Engineer: What is the target, and where does the binder sit on it?

Analyst: It is a bacterial carrier domain-containing protein, possibly just one domain of it. The site is mostly helical, a hydrophobic patch bordered by polar and acidic residues. Every structure and outcome here is computed from models of the interface, not measured.

Engineer: The target sequence is MGQRLEELMAGLFNVERSAITDSFSMKDTAAWDSLKHMELILSVEQTFDIDLTFEEIVAMQSVHDIRRILRGKGVNGEYGSGG

The starting binder is SKEEEKKKVIKRLIKKLIALIRKRFKKRKKKSVESDYVLKQQIKILENNEEIQEKIFKAYEILKEEGLSEKDIMKILVEYALILIIRYIRKELQ

Predicted starting complex, target first:
């Protein structure tokens, strides 16, 4: 589940896969600026074959957020959060 | 009508977004014939794609409901519009 996201982000940010931890965030990563965020969103959508809503795009500010949102959309067969 | 009012808002948003996208391109150091072509294509898509315009309008309403200033809303919408345009282009290439 997390391997595809980690590989995607490691390549995008040109870092080791081990650097892509739950705490990896826009606030703490200067390379994760608005242009990089746009690239990340498009890469996530293409990799997981999904269309993210505006609310989801705005909420994706860390690896933790990305994993939470992907689980909610059922990526890799996982269910969405209970409503 | 509500539909006519919505169309007027969309038209206004799209014009402001085009102005902001042009401004963003002028700030970039890379100016070429190819970059001018890309800019024109992005503007054409934004002007003519109703699905993208609808999504931008919905995002505008969400941000307005949250009480953000018009200036802050437009900064966010420029980013979102560019995401939508690039997504559209990727799907057309498939």
């Amino acid at each position: 589940m997390g391997q595809r996201l980690e590989e995607l982000m490691a390549g995008l940010f040109n870092v080791e896969r081990s650097a892509i931890t739950d705490s990896f965030s826009m606030k703490d990563t200067a390379a994760w600026d608005s242009l990089k965020h746009m690239e990340l969103i498009l890469s996530v959508e293409q990799t997981f074959d999904i269309d993210l809503t505006f609310e989801e795009i705005v909420a994706m500010q860390s690896v933790h957020d990305i994993r939470r949102i992907l689980r909610g959309k059922g990526v890799n067969g996982e269910y969405g959060s209970g409503g | 009508s509500k539909e006519e009012e919505k169309k007027k808002v969309i038209k206004r948003l799209i014009k402001k977004l085009i102005a902001l996208i042009r401004k963003r391109f002028k700030k970039r150091k890379k100016k070429s014939v190819e970059s001018d072509y890309v800019l024109k294509q992005q503007i054409k898509i934004l002007e003519n794609n109703e699905e993208i315009q609808e999504k931008i309008f919905k995002a505008y309403e969400i941000l307005k409901e949250e009480g953000l200033s018009e200036k802050d809303i437009m900064k966010i919408l420029v980013e979102y519009a560019l995401i939508l345009i690039i997504r559209y282009i990727r799907k057309e290439l498939q």

How do they meet?

Analyst: Mainly through binder helix 4. Its I76, Y80, L82, I83 and I86 cover the target's M38, I41, L42, F54 and I57, while its R87, R90 and K91 make polar contacts. Binder helix 3 lies against the target's F54 and E55. Each candidate mutates the parent, the best binder so far, and is compared with it.

Engineer: What does I83V do?

Analyst: Computed binding is about unchanged, so the parent stays. Valine, a carbon shorter, keeps the target's M38 and I41 but loses I57, while the binder's E79 settles against the target's S34. The smaller hydrophobic side chain seems sufficient.

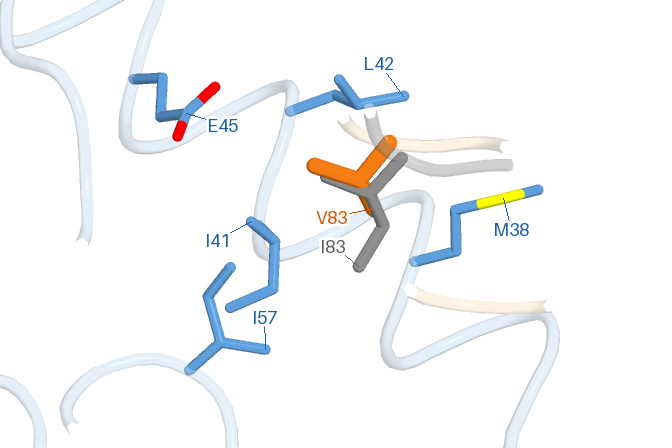
I83V near target M38, I41, L42 and I57, with the old side chain gray, the new one orange and target residues blue. Only one of the repeated predictions is pictured each time, with dashes for its possible hydrogen bonds; a bond that most other predictions lack is treated as absent in the text.

Engineer: And I83V together with L20R?

Analyst: That comes out level in the prediction too, and neither is kept. V83 behaves as before, and position 20, on binder helix 1, has no lasting target contact as either leucine or arginine.

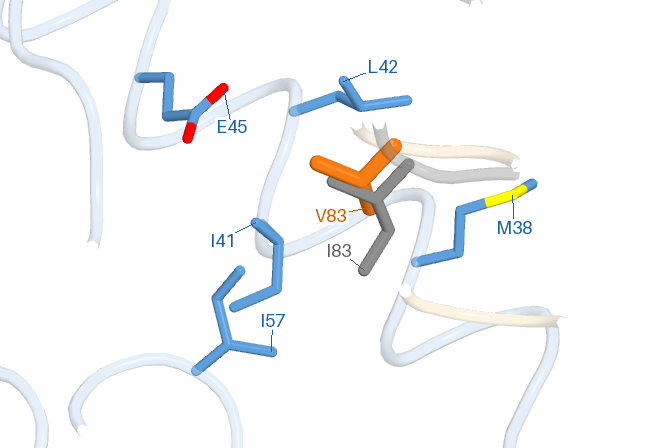
I83V with target M38, I41, L42, E45 and I57.

Engineer: How about I76Y and R87Y?

Analyst: The candidate is predicted to bind far worse, with no reliable pose from which to read new contacts. In the parent, I76 rests on the target's F54, and R87 forms a salt bridge with its E45 and a hydrogen bond to its L52 backbone. Tyrosine may crowd the first spot and lacks the charge for the second, but the effects cannot be separated.

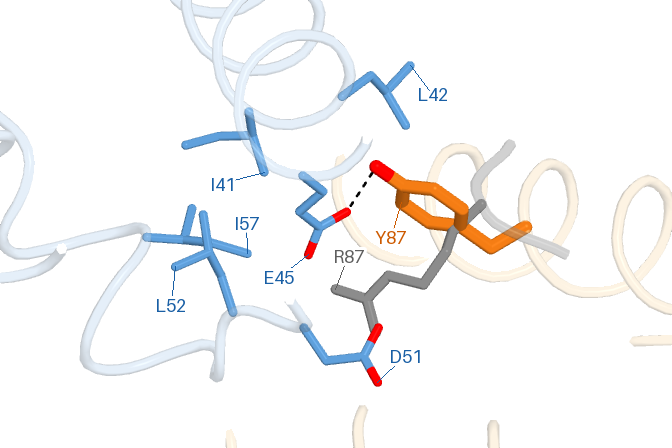
R87Y near target I41, E45, D51 and L52.

Engineer: What about L63Y, E79K and R87D?

Analyst: Computed binding goes down sharply, and the placement becomes uncertain. The binder's L63 lies on the target's F54, while E79 only grazes its S34 and M38. Aspartate at 87 would put a negative charge beside the target's E45 and D51, a plausible cause, though the other mutations may contribute.

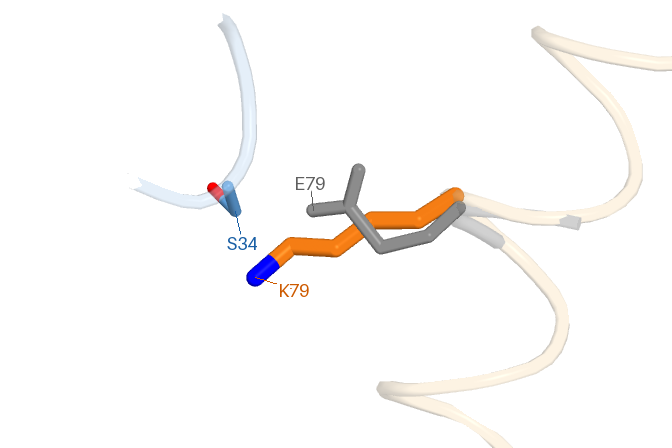
E79K, laid onto the parent's pose, beside target S34.

Engineer: Does K23D make a difference?

Analyst: Predicted binding is essentially the same, and the parent stands. Neither side chain at this helix 1 position holds a target contact, which probably explains why the charge reversal is tolerated.

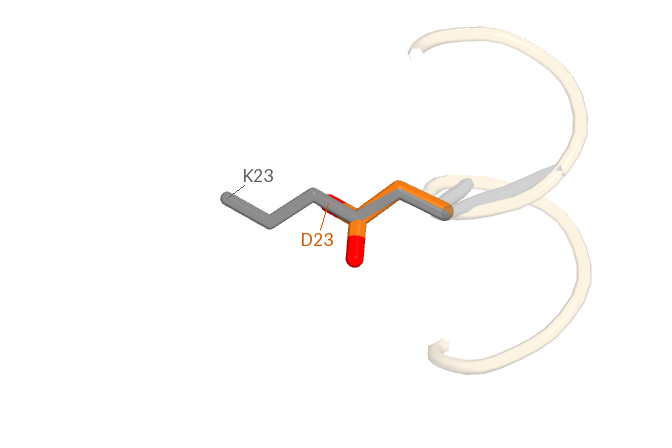
K23D, with the old binder laid onto the new pose and no target residue close enough to draw.

Engineer: What happens with I86P, R90N and K91D?

Analyst: This candidate comes out far behind in the prediction, without a dependable pose. In the parent, I86 and R90 touch the target's L42, R90 hydrogen-bonds to that residue's backbone and to Q46, and K91 pairs with the target's D51. Proline could kink helix 4, asparagine has less reach, and aspartate could repel D51. Any of these might be responsible.

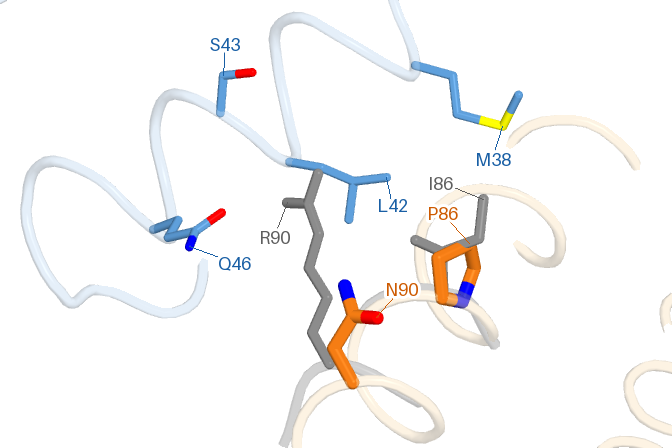
R90N and I86P, laid onto the parent's pose, near target M38, L42, S43 and Q46.

Engineer: And Y80E with R90Q?

Analyst: The pair is predicted to bind much more weakly, and the pose is unresolved. The parent's Y80 covers the target's F54 and I57, an oily surface where a glutamate would be costly to bury. Glutamine at 90 also gives up arginine's length and charge, so Y80E cannot take all the blame.

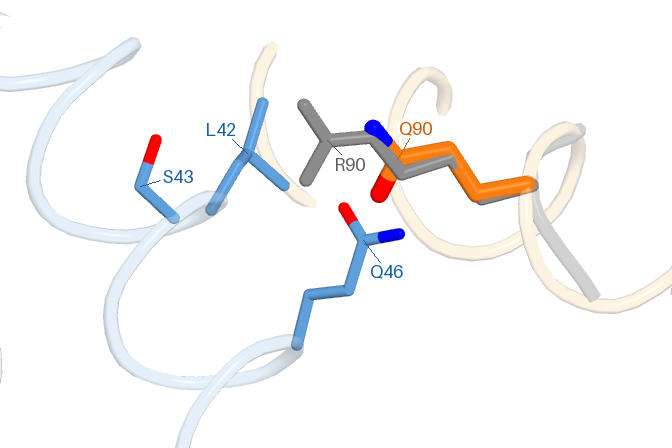
R90Q, laid onto the parent's pose, near target L42, S43 and Q46.

Engineer: What do L82I, R87Y and R90Q give?

Analyst: Computed binding falls steeply, with no trustworthy complex. Isoleucine changes the shape of the side chain touching the target's M38, and both arginines facing its E45 and Q46 edge disappear. Losing that polar anchoring is a reasonable suspect.

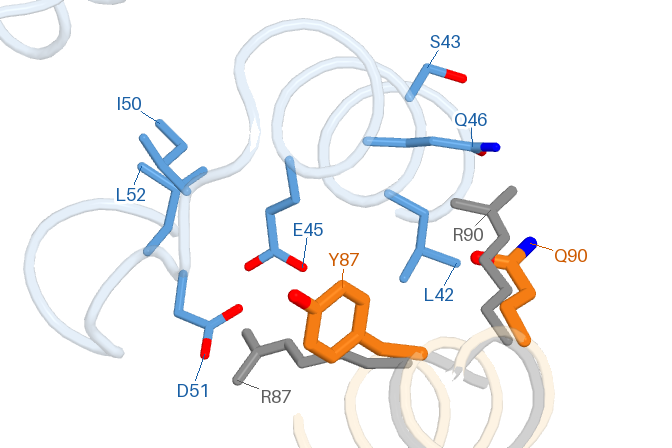
R87Y and R90Q, laid onto the parent's pose, near target L42, E45, Q46, D51 and L52.

Engineer: How do Q42I, A59G and E79T fare?

Analyst: They are predicted to bind better, and this candidate becomes the parent. Where E79 made only glancing contact, T79 hydrogen-bonds to the target's S34 backbone and nestles against its H37 and M38. Threonine offers both a hydroxyl and a methyl, which seems to suit that mixed surface. G59 merely brushes the target's F54, where alanine sat against it, and binder position 42 stays out of contact.

Elsewhere, the binder's R24 reaches the target's L35, and its K75 backbone hydrogen-bonds to S34. Meanwhile I62 leaves the target's E55, R87 leaves D51, and R90 loses its bond to the L42 backbone. The grip appears to shift toward S34, though no single mutation can be credited.

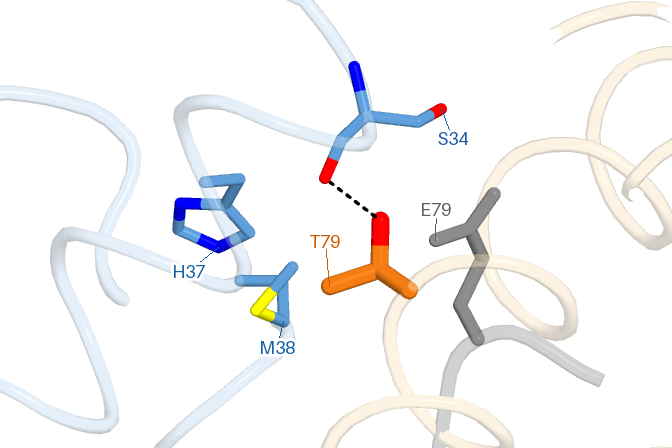
E79T with target S34, H37 and M38.

Engineer: From there, what about L63I and R90E?

Analyst: The candidate is predicted to bind far worse and has no convincing pose. Isoleucine branches closer to the backbone and may fit the target's F54 less well than leucine. R90 now only skims the target's L42 and Q46, but a glutamate there adds negative charge near an acidic edge. Either could matter.

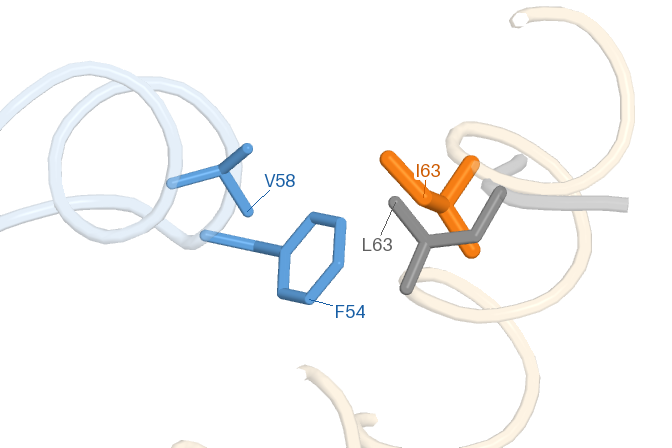
L63I beside target F54 and V58.

Engineer: And I62K by itself?

Analyst: Computed binding goes up, and K62 is carried forward. In the parent, this helix 3 isoleucine touches the target's F54. Lysine keeps that contact, lies along the target's E55 and forms a salt bridge with it. A long carbon chain with a positive tip appears well matched to this boundary between hydrophobic and acidic surface.

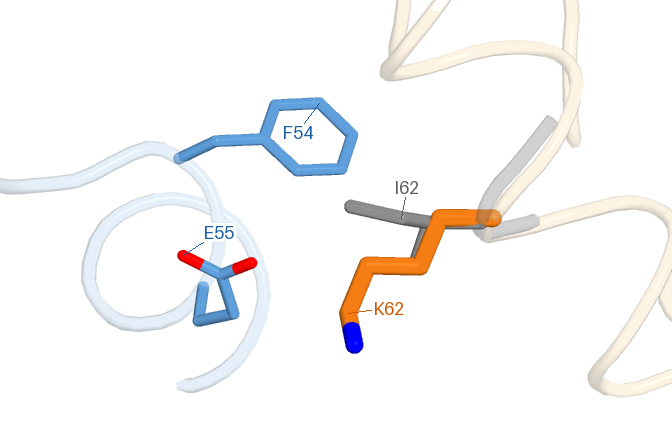
I62K with target F54 and E55.

Engineer: What is the effect of I14A and K75D?

Analyst: The candidate comes out ahead in the prediction, so both are kept. Binder position 14 has no persistent target contact either way, and D75 makes the same backbone hydrogen bond to the target's S34 as lysine. What is new is a salt bridge from the binder's R24 to the target's E39, suggesting an indirect effect that the mutated residues' own contacts do not explain.

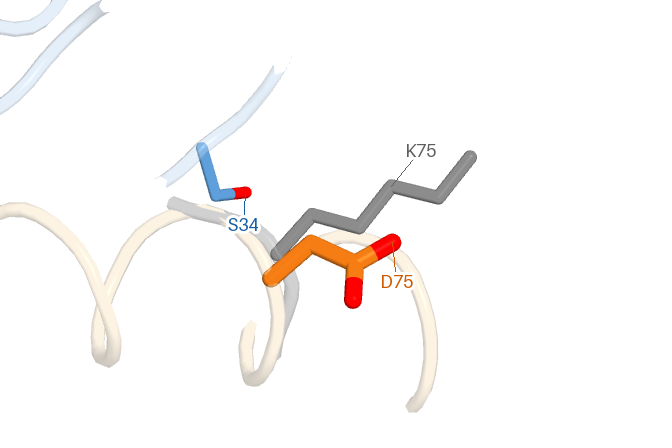
K75D beside target S34.

Engineer: How about L20R, K29G and I83V?

Analyst: This candidate is predicted to bind better and becomes the parent. Unlike leucine, R20 reaches the target, hydrogen-bonding to S34 and lying against L35. V83 retains the target's M38, I41 and L42 but gives up I57, and binder loop position 29 stays out of contact. L20R with I83V was neutral in the starting binder, so the intervening mutations may have brought helix 1 within reach, although K29G could also contribute.

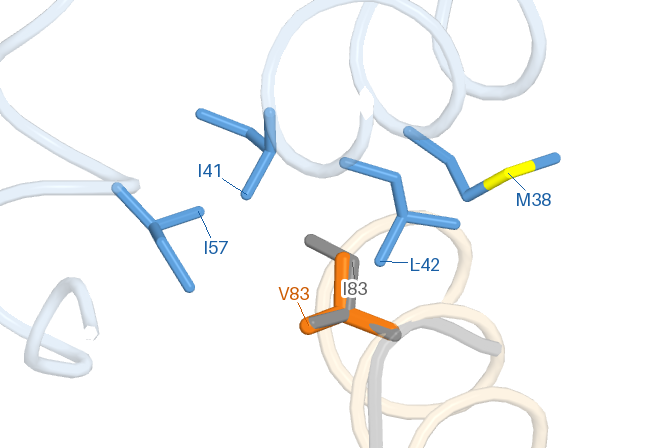
I83V with target M38, I41, L42 and I57.

Engineer: What do I21V and E61I change?

Analyst: Computed binding holds about steady, and neither is adopted. Binder position 21 just grazes the target's L35 with either side chain, and position 61 makes no regular contact.

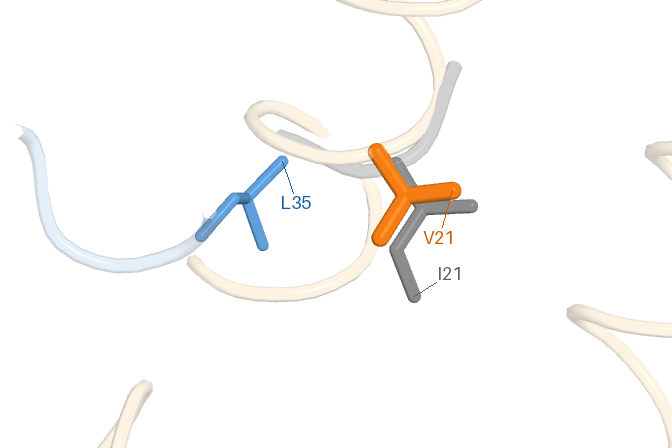
I21V beside target L35.

Engineer: And K31Y, F57V and E92Q?

Analyst: The prediction is about even, so the parent remains. These binder positions, in a loop, helix 3 and helix 4 respectively, have no sustained target contact before or after.

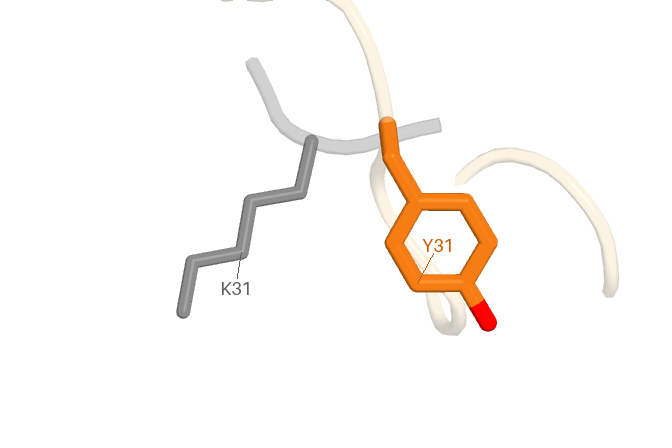
K31Y, with no target residue close enough to draw.

Engineer: What about G59Y, L77I and Y80F?

Analyst: They come out far behind in the prediction, with no clear pose. The parent's G59 and L77 lightly touch the target's F54, and Y80 rests on F54 and I57. Phenylalanine keeps the ring, so crowding from tyrosine at 59 is a tempting explanation, but the lost hydroxyl or the reshaped 77 could also matter.

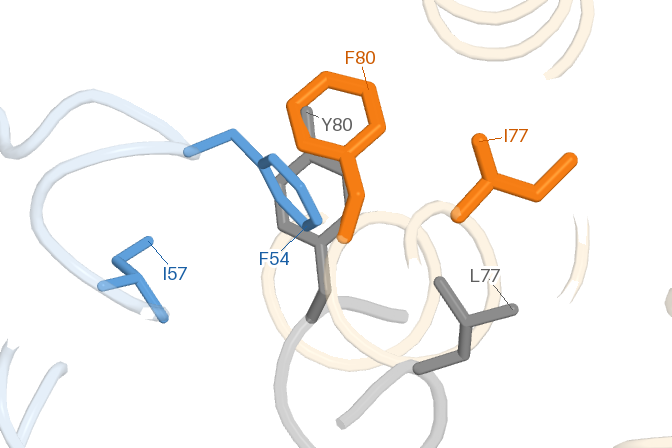
Y80F and L77I near target F54 and I57.

Engineer: And I21W, R24N and T79L?

Analyst: Computed binding goes down substantially. L79 keeps the target's H37 and M38 and adds I41, but cannot hydrogen-bond to the S34 backbone. N24 still touches the target's L35 but loses the E39 salt bridge, along with a like-charge approach to K36. W21 loses the slight contact with L35.

The binder's R20 also leaves the target's L35, D75 loses its bond to S34, and I76 leaves V58. R87 and K91 form salt bridges with the target's D51, yet these apparently do not make up for the loosening around S34.

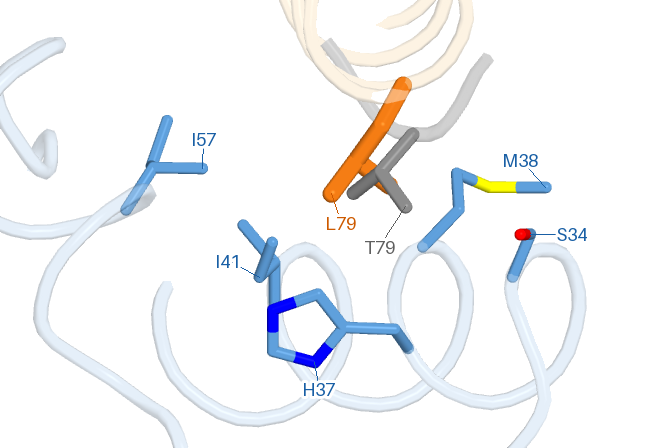
T79L with target S34, H37, M38, I41 and I57.

Engineer: Which design is best overall?

Analyst: The one carrying I14A, L20R, K29G, Q42I, A59G, I62K, K75D, E79T and I83V. It is predicted to bind far better than the start, with a confidently modelled interface. Its sequence is SKEEEKKKVIKRLAKKLIARIRKRFKKRGKKSVESDYVLKQIIKILENNEEIQEKIFKGYEKLKEEGLSEKDIMDILVTYALVLIIRYIRKELQ

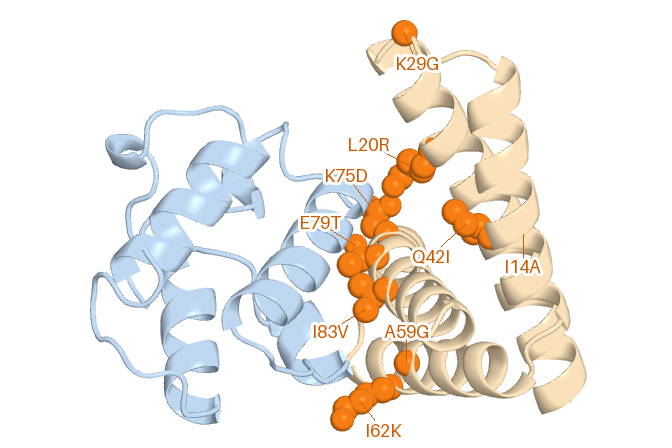
The final complex, with the target pale blue, the binder pale orange and side chains that differ from the start as orange spheres.

Engineer: So what does this target want from a binder?

Analyst: The predictions favor a hydrophobic core with polar anchors around it. The binder's L63, I76 and Y80 cover the target's F54 region, while L82, I86 and either valine or isoleucine at 83 cover its M38, I41 and L42. The target's S34 is held by a small hydroxyl-bearing residue at binder position 79, the backbone at 75 and arginine at 20. Long positive side chains at binder positions 24, 62 and 87 meet the target's E39, E55 and E45.

The predictions disfavor candidates that remove R87, put acids near the acidic edge or on the hydrophobic patch, add bulky rings around the target's F54, place proline in helix 4, or give up the anchors at S34 and E39. Those warnings all come from combined mutations, so they are less certain for any one position than the predicted gain from lysine at 62.